Side-chain replacements in a minibinder against a C_GCAxxG_C_C family protein

The target is a bacterial protein of the C_GCAxxG_C_C family.

Target sequence: MDAKKAVKRHLMRGSCCSEALIRFGLELLQEDEDERLTSAASALCNGMFSGGVCGGLTGGCLLLGMVDRSAAPELCQEFCEWFEVTFASQYASIHCRDILGEDPWNKIERCQPMIMEIADKCQELLVEHGLIEEVEG

Starting binder sequence: MTIEELLESGRARIQNLVSGEEDEEEIVERAAQFIQLVKEFSGDDPEDIKEVYRMLKEVLGEELVEAVDEYLEENQ

Modelled complex:
């Protein structure tokens, strides 16, 4: 599916970082909404509401684990390496407080594109590992 | 940063998209995001919400602002 559009829609509907990724994950798996799961995922948003580790990074790991627990160690290692190369060098941090900085527009100009790329990367990893079907465009 | 600074920086960003001849879909999406950012920053203060809409009508015109509202409804 178009992962970037899907997760962006969840963000626009008011889901926060990790919550949006899990809603995307449920949609990707063609599963019903799961309020307990999305509520639990929301606790990782905004660096656990403390400016800690990016909710896109932790939410992406949570998404990968949600799909296949036995594959999660390998998938998360690949995903975290990609995240560090792709974003940590650009923002000099994996922490929400540093990525957002002082400009509230960074939520739109940095975080949203980053979460869209994360959704796309997670789908790519899951397809490459044969855990979900590739959807033909 | 104050709400006034946020509104002014948002106006500049939307004007840059219009001046850069970006697709209407991208302008509509960014304007919708701007509205959401103002809501979050102000705690849904109705005066600030009215002001962002008034500003967007000045920059985009009423037809595009209606499209922004339709975009927000579709993503609820």
């Amino acid at each position: 599916m178009d992962a970037k559009k899907a997760v962006k829609r969840h963000l626009m509907r008011g889901s926060c970082c990790s919550e949006a990724l899990i809603r995307f994950g449920l949609e990707l798996l063609q599963e019903d909404e799961d309020e307990r799961l999305t509520s639990a995922a929301s606790a990782l948003c905004n660096g656990m509401f403390s400016g800690g580790v990016c909710g896109g990074l932790t939410g992406g790991c949570l998404l990968l684990g949600m799909v296949d627990r036995s594959a999660a160690p390998e998938l998360c290692q690949e995903f975290c390496e990609w995240f560090e190369v792709t974003f940590a060098s650009q923002y000099a941090s994996i922490h929400c407080r540093d990525i957002l900085g002082e400009d509230p527009w960074n939520k739109i100009e940095r975080c949203q594109p980053m979460i869209m790329e994360i959704a796309d990367k997670c789908q790519e990893l899951l397809v490459e590992h044969g855990l979900i079907e590739e959807v033909e465009g | 940063m104050t709400i006034e600074e946020l509104l002014e920086s948002g106006r500049a960003r939307i004007q840059n998209l219009v001046s850069g001849e970006e697709d209407e879909e991208e302008i509509v999406e960014r304007a919708a995001q701007f509205i959401q950012l103002v809501k979050e920053f102000s705690g849904d203060d109705p005066e600030d919400i009215k002001e962002v809409y008034r500003m967007l009508k000045e920059v985009l015109g009423e037809e595009l602002v209606e499209a922004v509202d339709e975009y927000l409804e579709e993503n609820q």

All structures and effects on binding described here come from computational prediction, not from laboratory measurement.

Trial 1 makes the binder replacements M1L and F34K, and the variant is predicted to bind much more weakly than the starting design. Originally, M1 at the binder's N-terminus rests against target P104, and F34 in helix 2 lies against target W105. The variant has no reliable placement on the target, so its contacts are unknown. Putting a charged lysine where an aromatic ring meets tryptophan is a plausible cause, although M1L may contribute.

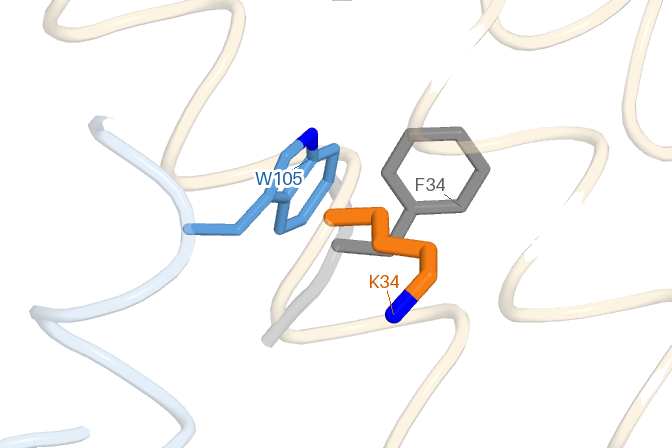
F34K beside target W105, with the old side chain in gray, the new one in orange and target residues in blue. Only one of the repeated predictions is pictured each time, with dashes for its possible hydrogen bonds; the text counts only contacts that most of the models share.

Trial 2 combines R13F and E40D, and predicted binding is greatly reduced. Binder R13, in helix 1, forms salt bridges with target D103 and E109 and leans on W105, while binder E40, in helix 2, pairs with target K107. Phenylalanine cannot form a salt bridge, and aspartate has less reach than glutamate. Either could explain why the model finds no dependable complex.

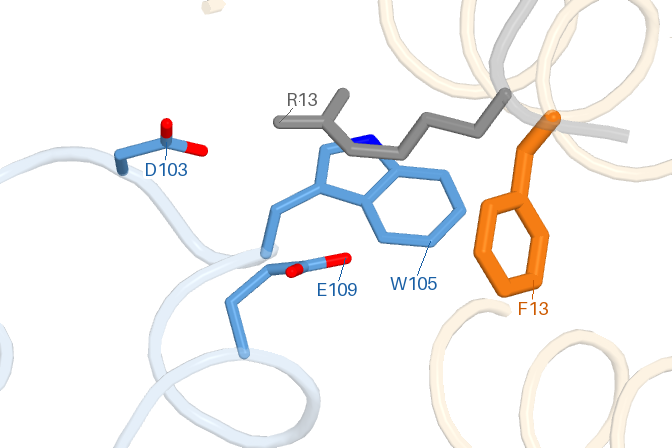
R13F with target D103, W105 and E109.

With R30Q and F41P, trial 3 is far less likely to bind, by the model. Both positions lie in binder helix 2, where R30 only grazes target W105 and I108 and F41 contacts target P104. No convincing binding geometry emerges. Proline removes the aromatic contact and tends to disrupt helices, which makes it the likelier cause.

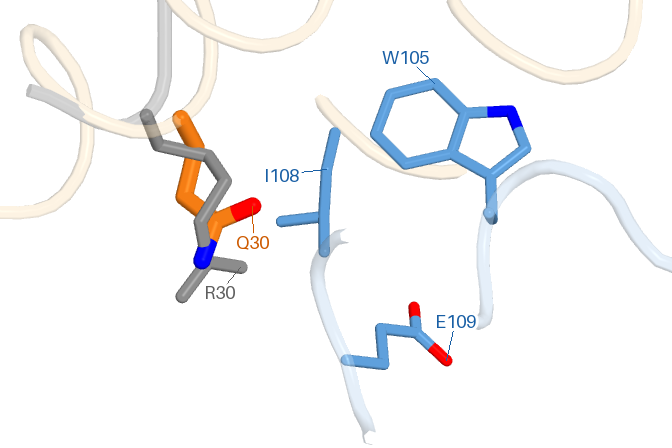
R30Q with target W105, I108 and E109.

Trial 4 introduces A32I and K50E and outperforms the starting design in silico. In binder helix 2, A32 scarcely reaches target M12, whereas I32 settles against it, and binder E29 gains contact with M12 too. Position 50, in helix 3, has no lasting target contact before or after. Better nonpolar coverage of the methionine is the natural inference, though an indirect effect of the charge reversal is possible. Both replacements are carried forward in the new running best.

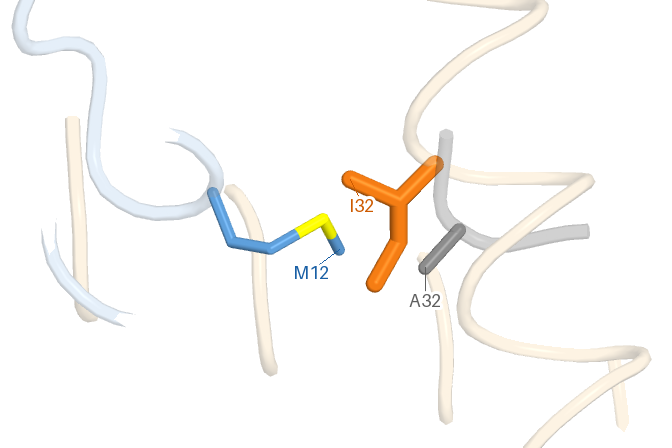
A32I beside target M12.

In trial 5, F34Y and N75S give a variant predicted to bind more weakly than the running best. Binder Y34 still meets target W105, and binder R30 shifts from W105 to I108. Near the binder's C-terminus, N75 lies against target R13 and hydrogen bonds to it, but the shorter serine hardly makes contact. The lost bond may account for the decline, as may a polar hydroxyl added near the tryptophan.

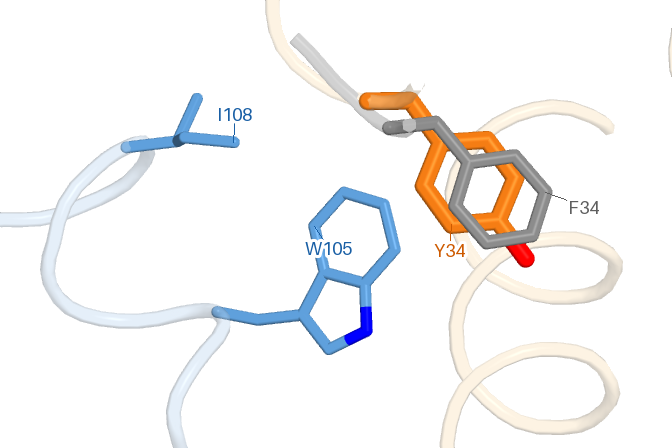
F34Y with target W105 and I108.

Trial 6, with M1E and E29L, underperforms the running best in silico. Binder E1 keeps the contact with target P104 but brings a negative charge close to target D103. In helix 2, binder L29 still touches target M12 but cannot make the salt bridge that E29 forms with target K8. Both changes appear electrostatically unfavorable, since one adds repulsion and the other removes attraction.

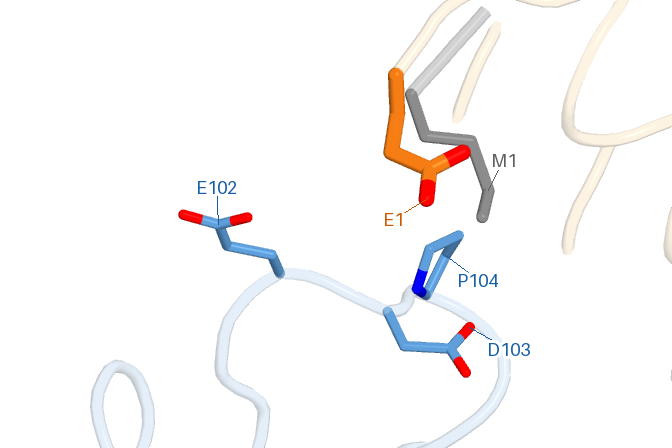
M1E with target E102, D103 and P104.

Trial 7 pairs Q33V with Y71W and leaves predicted binding essentially unchanged. Binder Q33, in helix 2, contacts target M12 and I108 and hydrogen bonds to Q112. Valine retains only I108, and binder L37 loses target K107 and I108. In helix 4, however, the larger W71 engages target M12 and R13, which Y71 only brushes. The gains and losses may cancel, and the running best is retained.

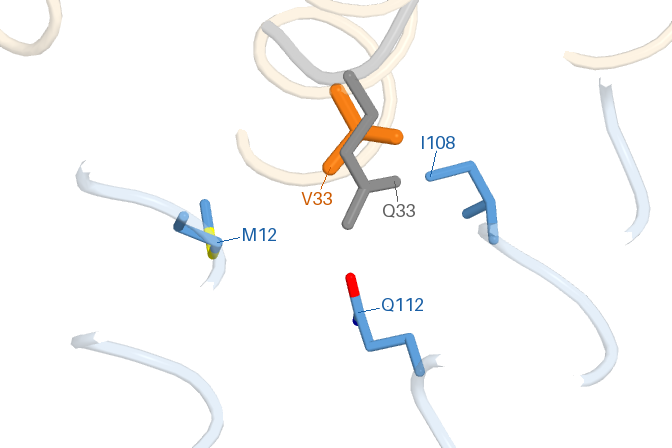
Q33V with target M12, I108 and Q112.

Y71R and N75Q, in trial 8, also leave predicted binding about the same. Binder R71 makes no sustained target contact, and Q75 merely skims target M12 and R13, giving up the hydrogen bond of N75. The contacts do not explain why this loss is tolerated, and they cast doubt on the same bond as the sole explanation for trial 5. Neither replacement is kept.

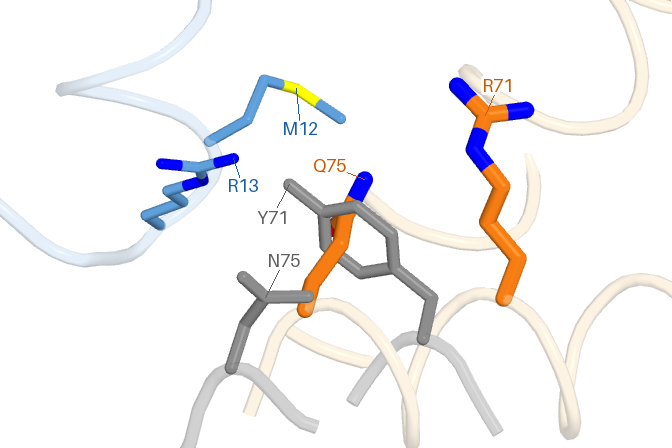
N75Q and Y71R with target M12 and R13.

Trial 9 makes R30E and Q33F, and the variant is about as likely to bind as the running best, by the model. Binder F33 spreads across target K8, L11, M12, I108 and Q112 but lacks glutamine's hydrogen bond. Binder S9 gains packing with target W105, and binder Q36 bonds to the backbone of target L11. Meanwhile, binder E30 largely withdraws from W105, and binder L6 and L37 lose target P104 and K107, respectively. Position 33 seems to have room for a large hydrophobe, but the pair brings no net benefit and is dropped.

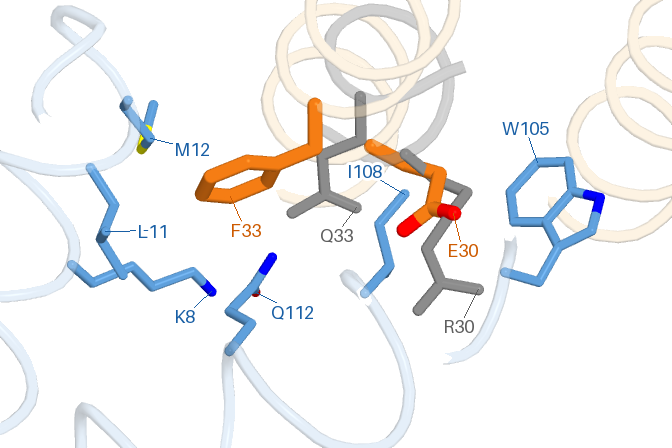
Q33F and R30E with target K8, L11, M12, W105, I108 and Q112.

For F34V and E40S in trial 10, predicted binding is reduced. Binder V34 still touches target W105, though with less surface to offer, and S40 loses the salt bridge to target K107. Binder S9 and Y71 gain some packing, while binder L6, R30 and L37 lose contact with target P104, W105 and K107, respectively. The smaller side chains probably support this part of the interface less well.

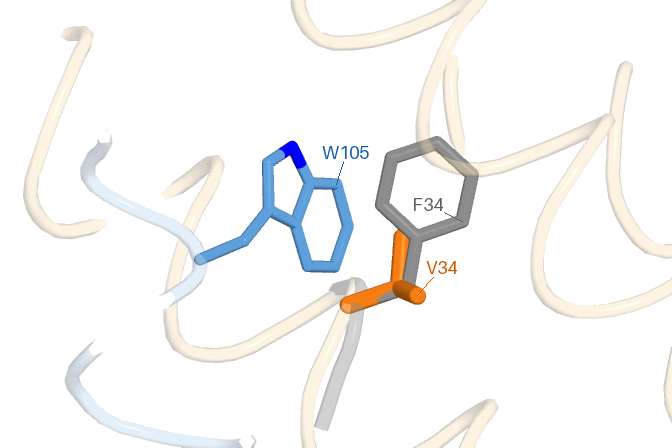
F34V beside target W105.

Trial 11 places L6M and R13K in helix 1, and the variant is predicted to bind more weakly. Binder L6 touches target P104 and W105, whereas methionine touches only P104. Binder K13 keeps W105 and the salt bridge to target E109 but loses D103. Elsewhere, binder F41 leaves P104, while binder R30 reaches target I108 and binder E40 bonds to target N46. Either replacement could be responsible for the decline.

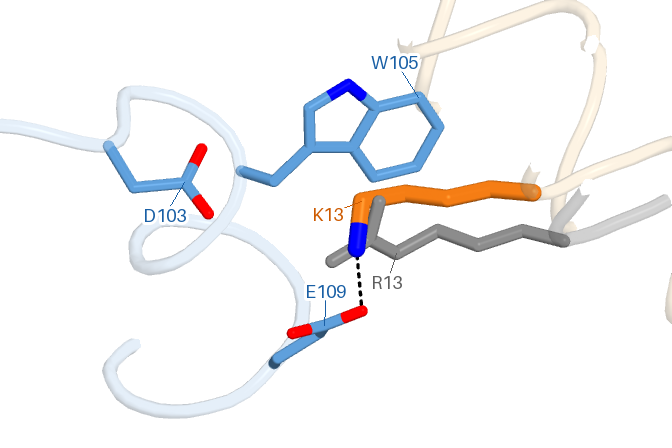
R13K with target D103, W105 and E109.

Trial 12, with S9N and G10P, underperforms by a wide margin in silico. In binder helix 1, S9 hydrogen bonds to target W105 and G10 lies at the fringe of the same ring. The model cannot place the variant with confidence. A proline here probably distorts the helix facing the tryptophan, although the bulkier asparagine may also interfere.

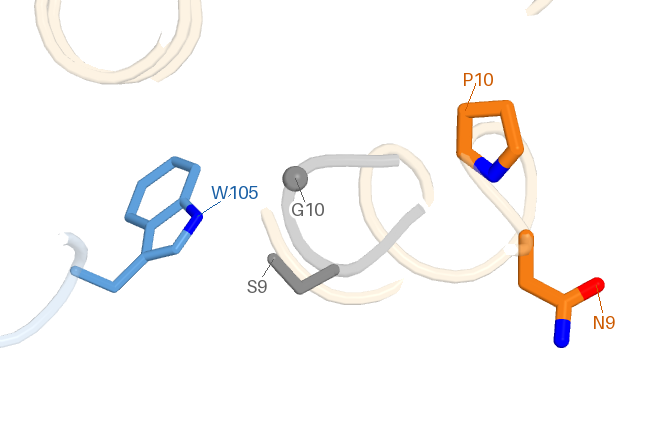
S9N and G10P near target W105, with the variant superimposed on the earlier design's pose.

E29M and Q33I make the variant in trial 13 much less likely to bind, by the model, and its position on the target is unresolved. Methionine cannot reproduce the salt bridge from binder E29 to target K8, nor isoleucine the hydrogen bond from binder Q33 to target Q112. Trials 6, 7 and 9 each lose one of these interactions with milder consequences, so losing both together may matter.

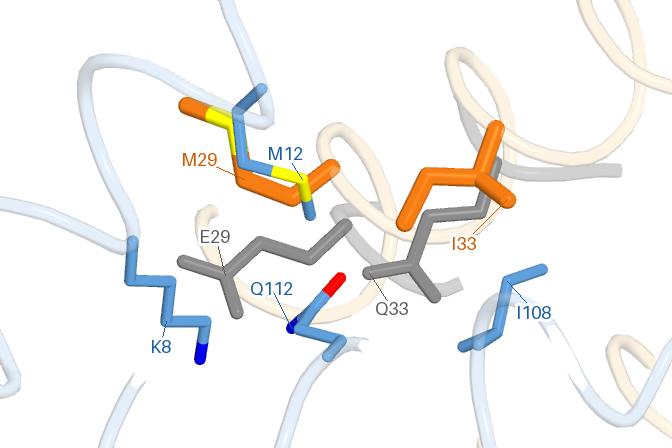
E29M and Q33I with target K8, M12, I108 and Q112.

Trial 14 combines L6M with Q33L, and predicted binding is reduced. Binder L33 contacts target M12, I108 and Q112 without the hydrogen bond, and binder M6 again misses target W105. Binder S9 and R30 also lose their interactions with W105, and binder F41 leaves target P104. New contacts from binder Q36 to target M12 and binder E40 to target N46 apparently do not compensate. Its recurrence from trial 11 makes L6M a suspect, though it is never tested alone.

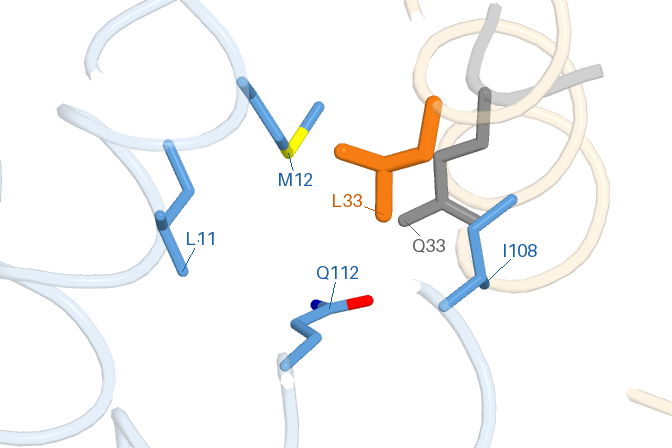
Q33L with target L11, M12, I108 and Q112.

In trial 15, S9V and R30K yield a variant predicted to bind more tightly. Binder V9 exchanges serine's hydrogen bond to target W105 for nonpolar contact with target P104. Binder K30 lies along both W105 and target I108, where arginine meets only W105. Binder F34, Q33 and Q36 gain packing with target I108, Q112 and G14, respectively, while binder L6 loses W105 and binder L37 loses W105 and I108. The rearranged contacts may suit this hydrophobic patch better, but the credit cannot be divided. Both replacements join the running best.

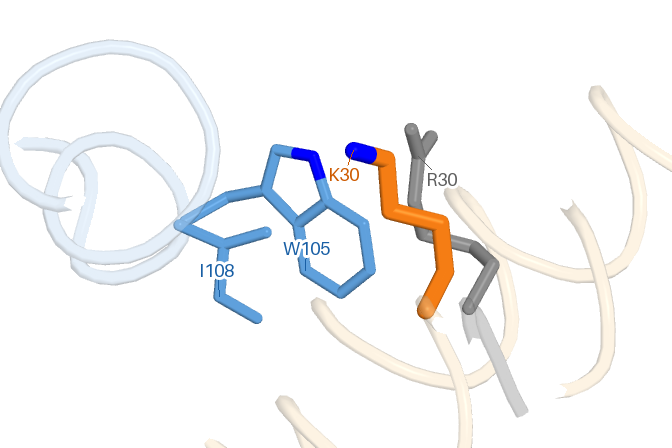
R30K with target W105 and I108.

Trial 16 applies Q33L and Q36H in helix 2, and predicted binding is improved. Binder Q33 here contacts target I108 and Q112, and leucine extends that coverage to L11 and M12 at the cost of the hydrogen bond to Q112. Binder H36 keeps glutamine's bond to the backbone of target M12 and its contact with G14, and adds a bond to the G14 backbone. Binder I14 also reaches target W105. Because Q33L accompanies a decline in trial 14, any benefit from it may depend on the other residues present. Both replacements are carried forward.

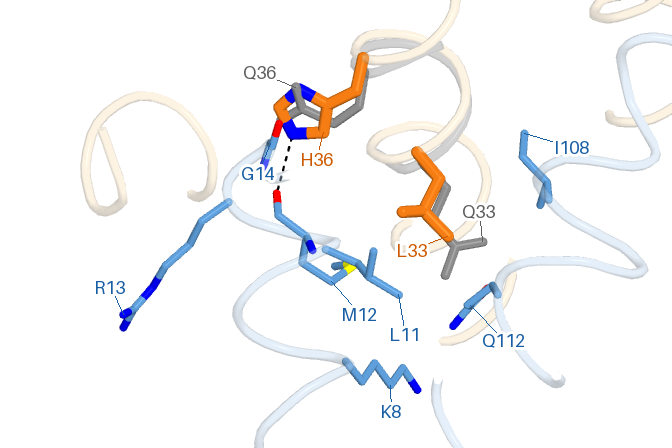
Q33L and Q36H with target K8, L11, M12, R13, G14, I108 and Q112.

With F34Y and Y71Q, trial 17 underperforms the running best in silico. Binder F34 spans target W105 and I108, but tyrosine keeps only W105, and binder Q71 nearly loses the contact that Y71 makes with target M12. The salt bridge from binder R13 to target E109 disappears, as does the hydrogen bond from binder N75 to target R13. Together with trial 5, this suggests that a hydroxyl is poorly accommodated at position 34.

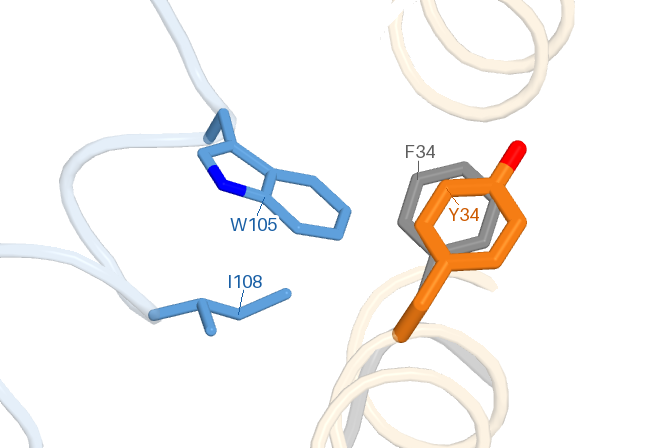
F34Y with target W105 and I108.

Trial 18 makes R13K and E66D, and predicted binding is about unchanged. Binder K13 retains target W105 and the salt bridge to D103 but loses E109, and binder L37 loses target P104. Position 66, in helix 4, has no persistent target contact in either form. A single salt bridge from position 13 appears sufficient in this background, which adds to the suspicion of L6M in trial 11. The running best stays as it is.

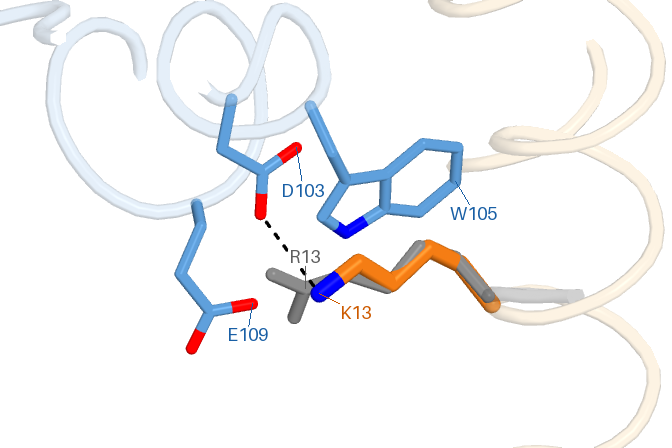
R13K with target D103, W105 and E109.

The overall best is the design from trial 16, which carries S9V, R30K, A32I, Q33L, Q36H and K50E. It has a confidently modelled interface and is predicted to bind much more tightly than the starting design.

Final binder sequence: MTIEELLEVGRARIQNLVSGEEDEEEIVEKAILFIHLVKEFSGDDPEDIEEVYRMLKEVLGEELVEAVDEYLEENQ

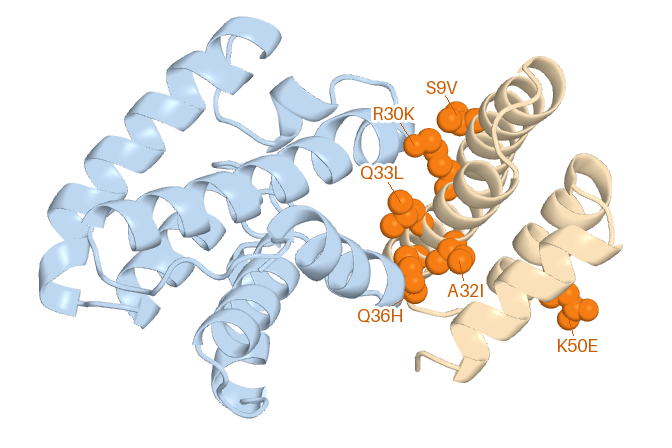
The final complex, with the target in pale blue, the binder in pale orange and side chains that differ from the start as orange spheres.

The predictions favor a binder that covers two nonpolar regions of this target, although the paired replacements leave each individual preference an inference. Around target P104, W105 and I108, they favor leucine at binder position 6, valine at 9, the long side chain of lysine at 30 and phenylalanine at 34, supported by binder M1, I14 and L37. Around target L11 and M12, they favor aliphatic side chains such as isoleucine at binder position 32 and leucine at 33, with histidine at 36 bonding to the backbone of target M12 and G14.

Around these regions, the predictions favor complementary charges: arginine or lysine at binder position 13 for target D103 and E109, and glutamate at 29 and 40 for target K8 and K107. Binder positions 71 and 75 appear more tolerant. The predictions argue against proline within the contacting helices, an acidic residue near target D103, removing or shortening the charged partners, methionine at binder position 6, and a smaller or more polar side chain at 34.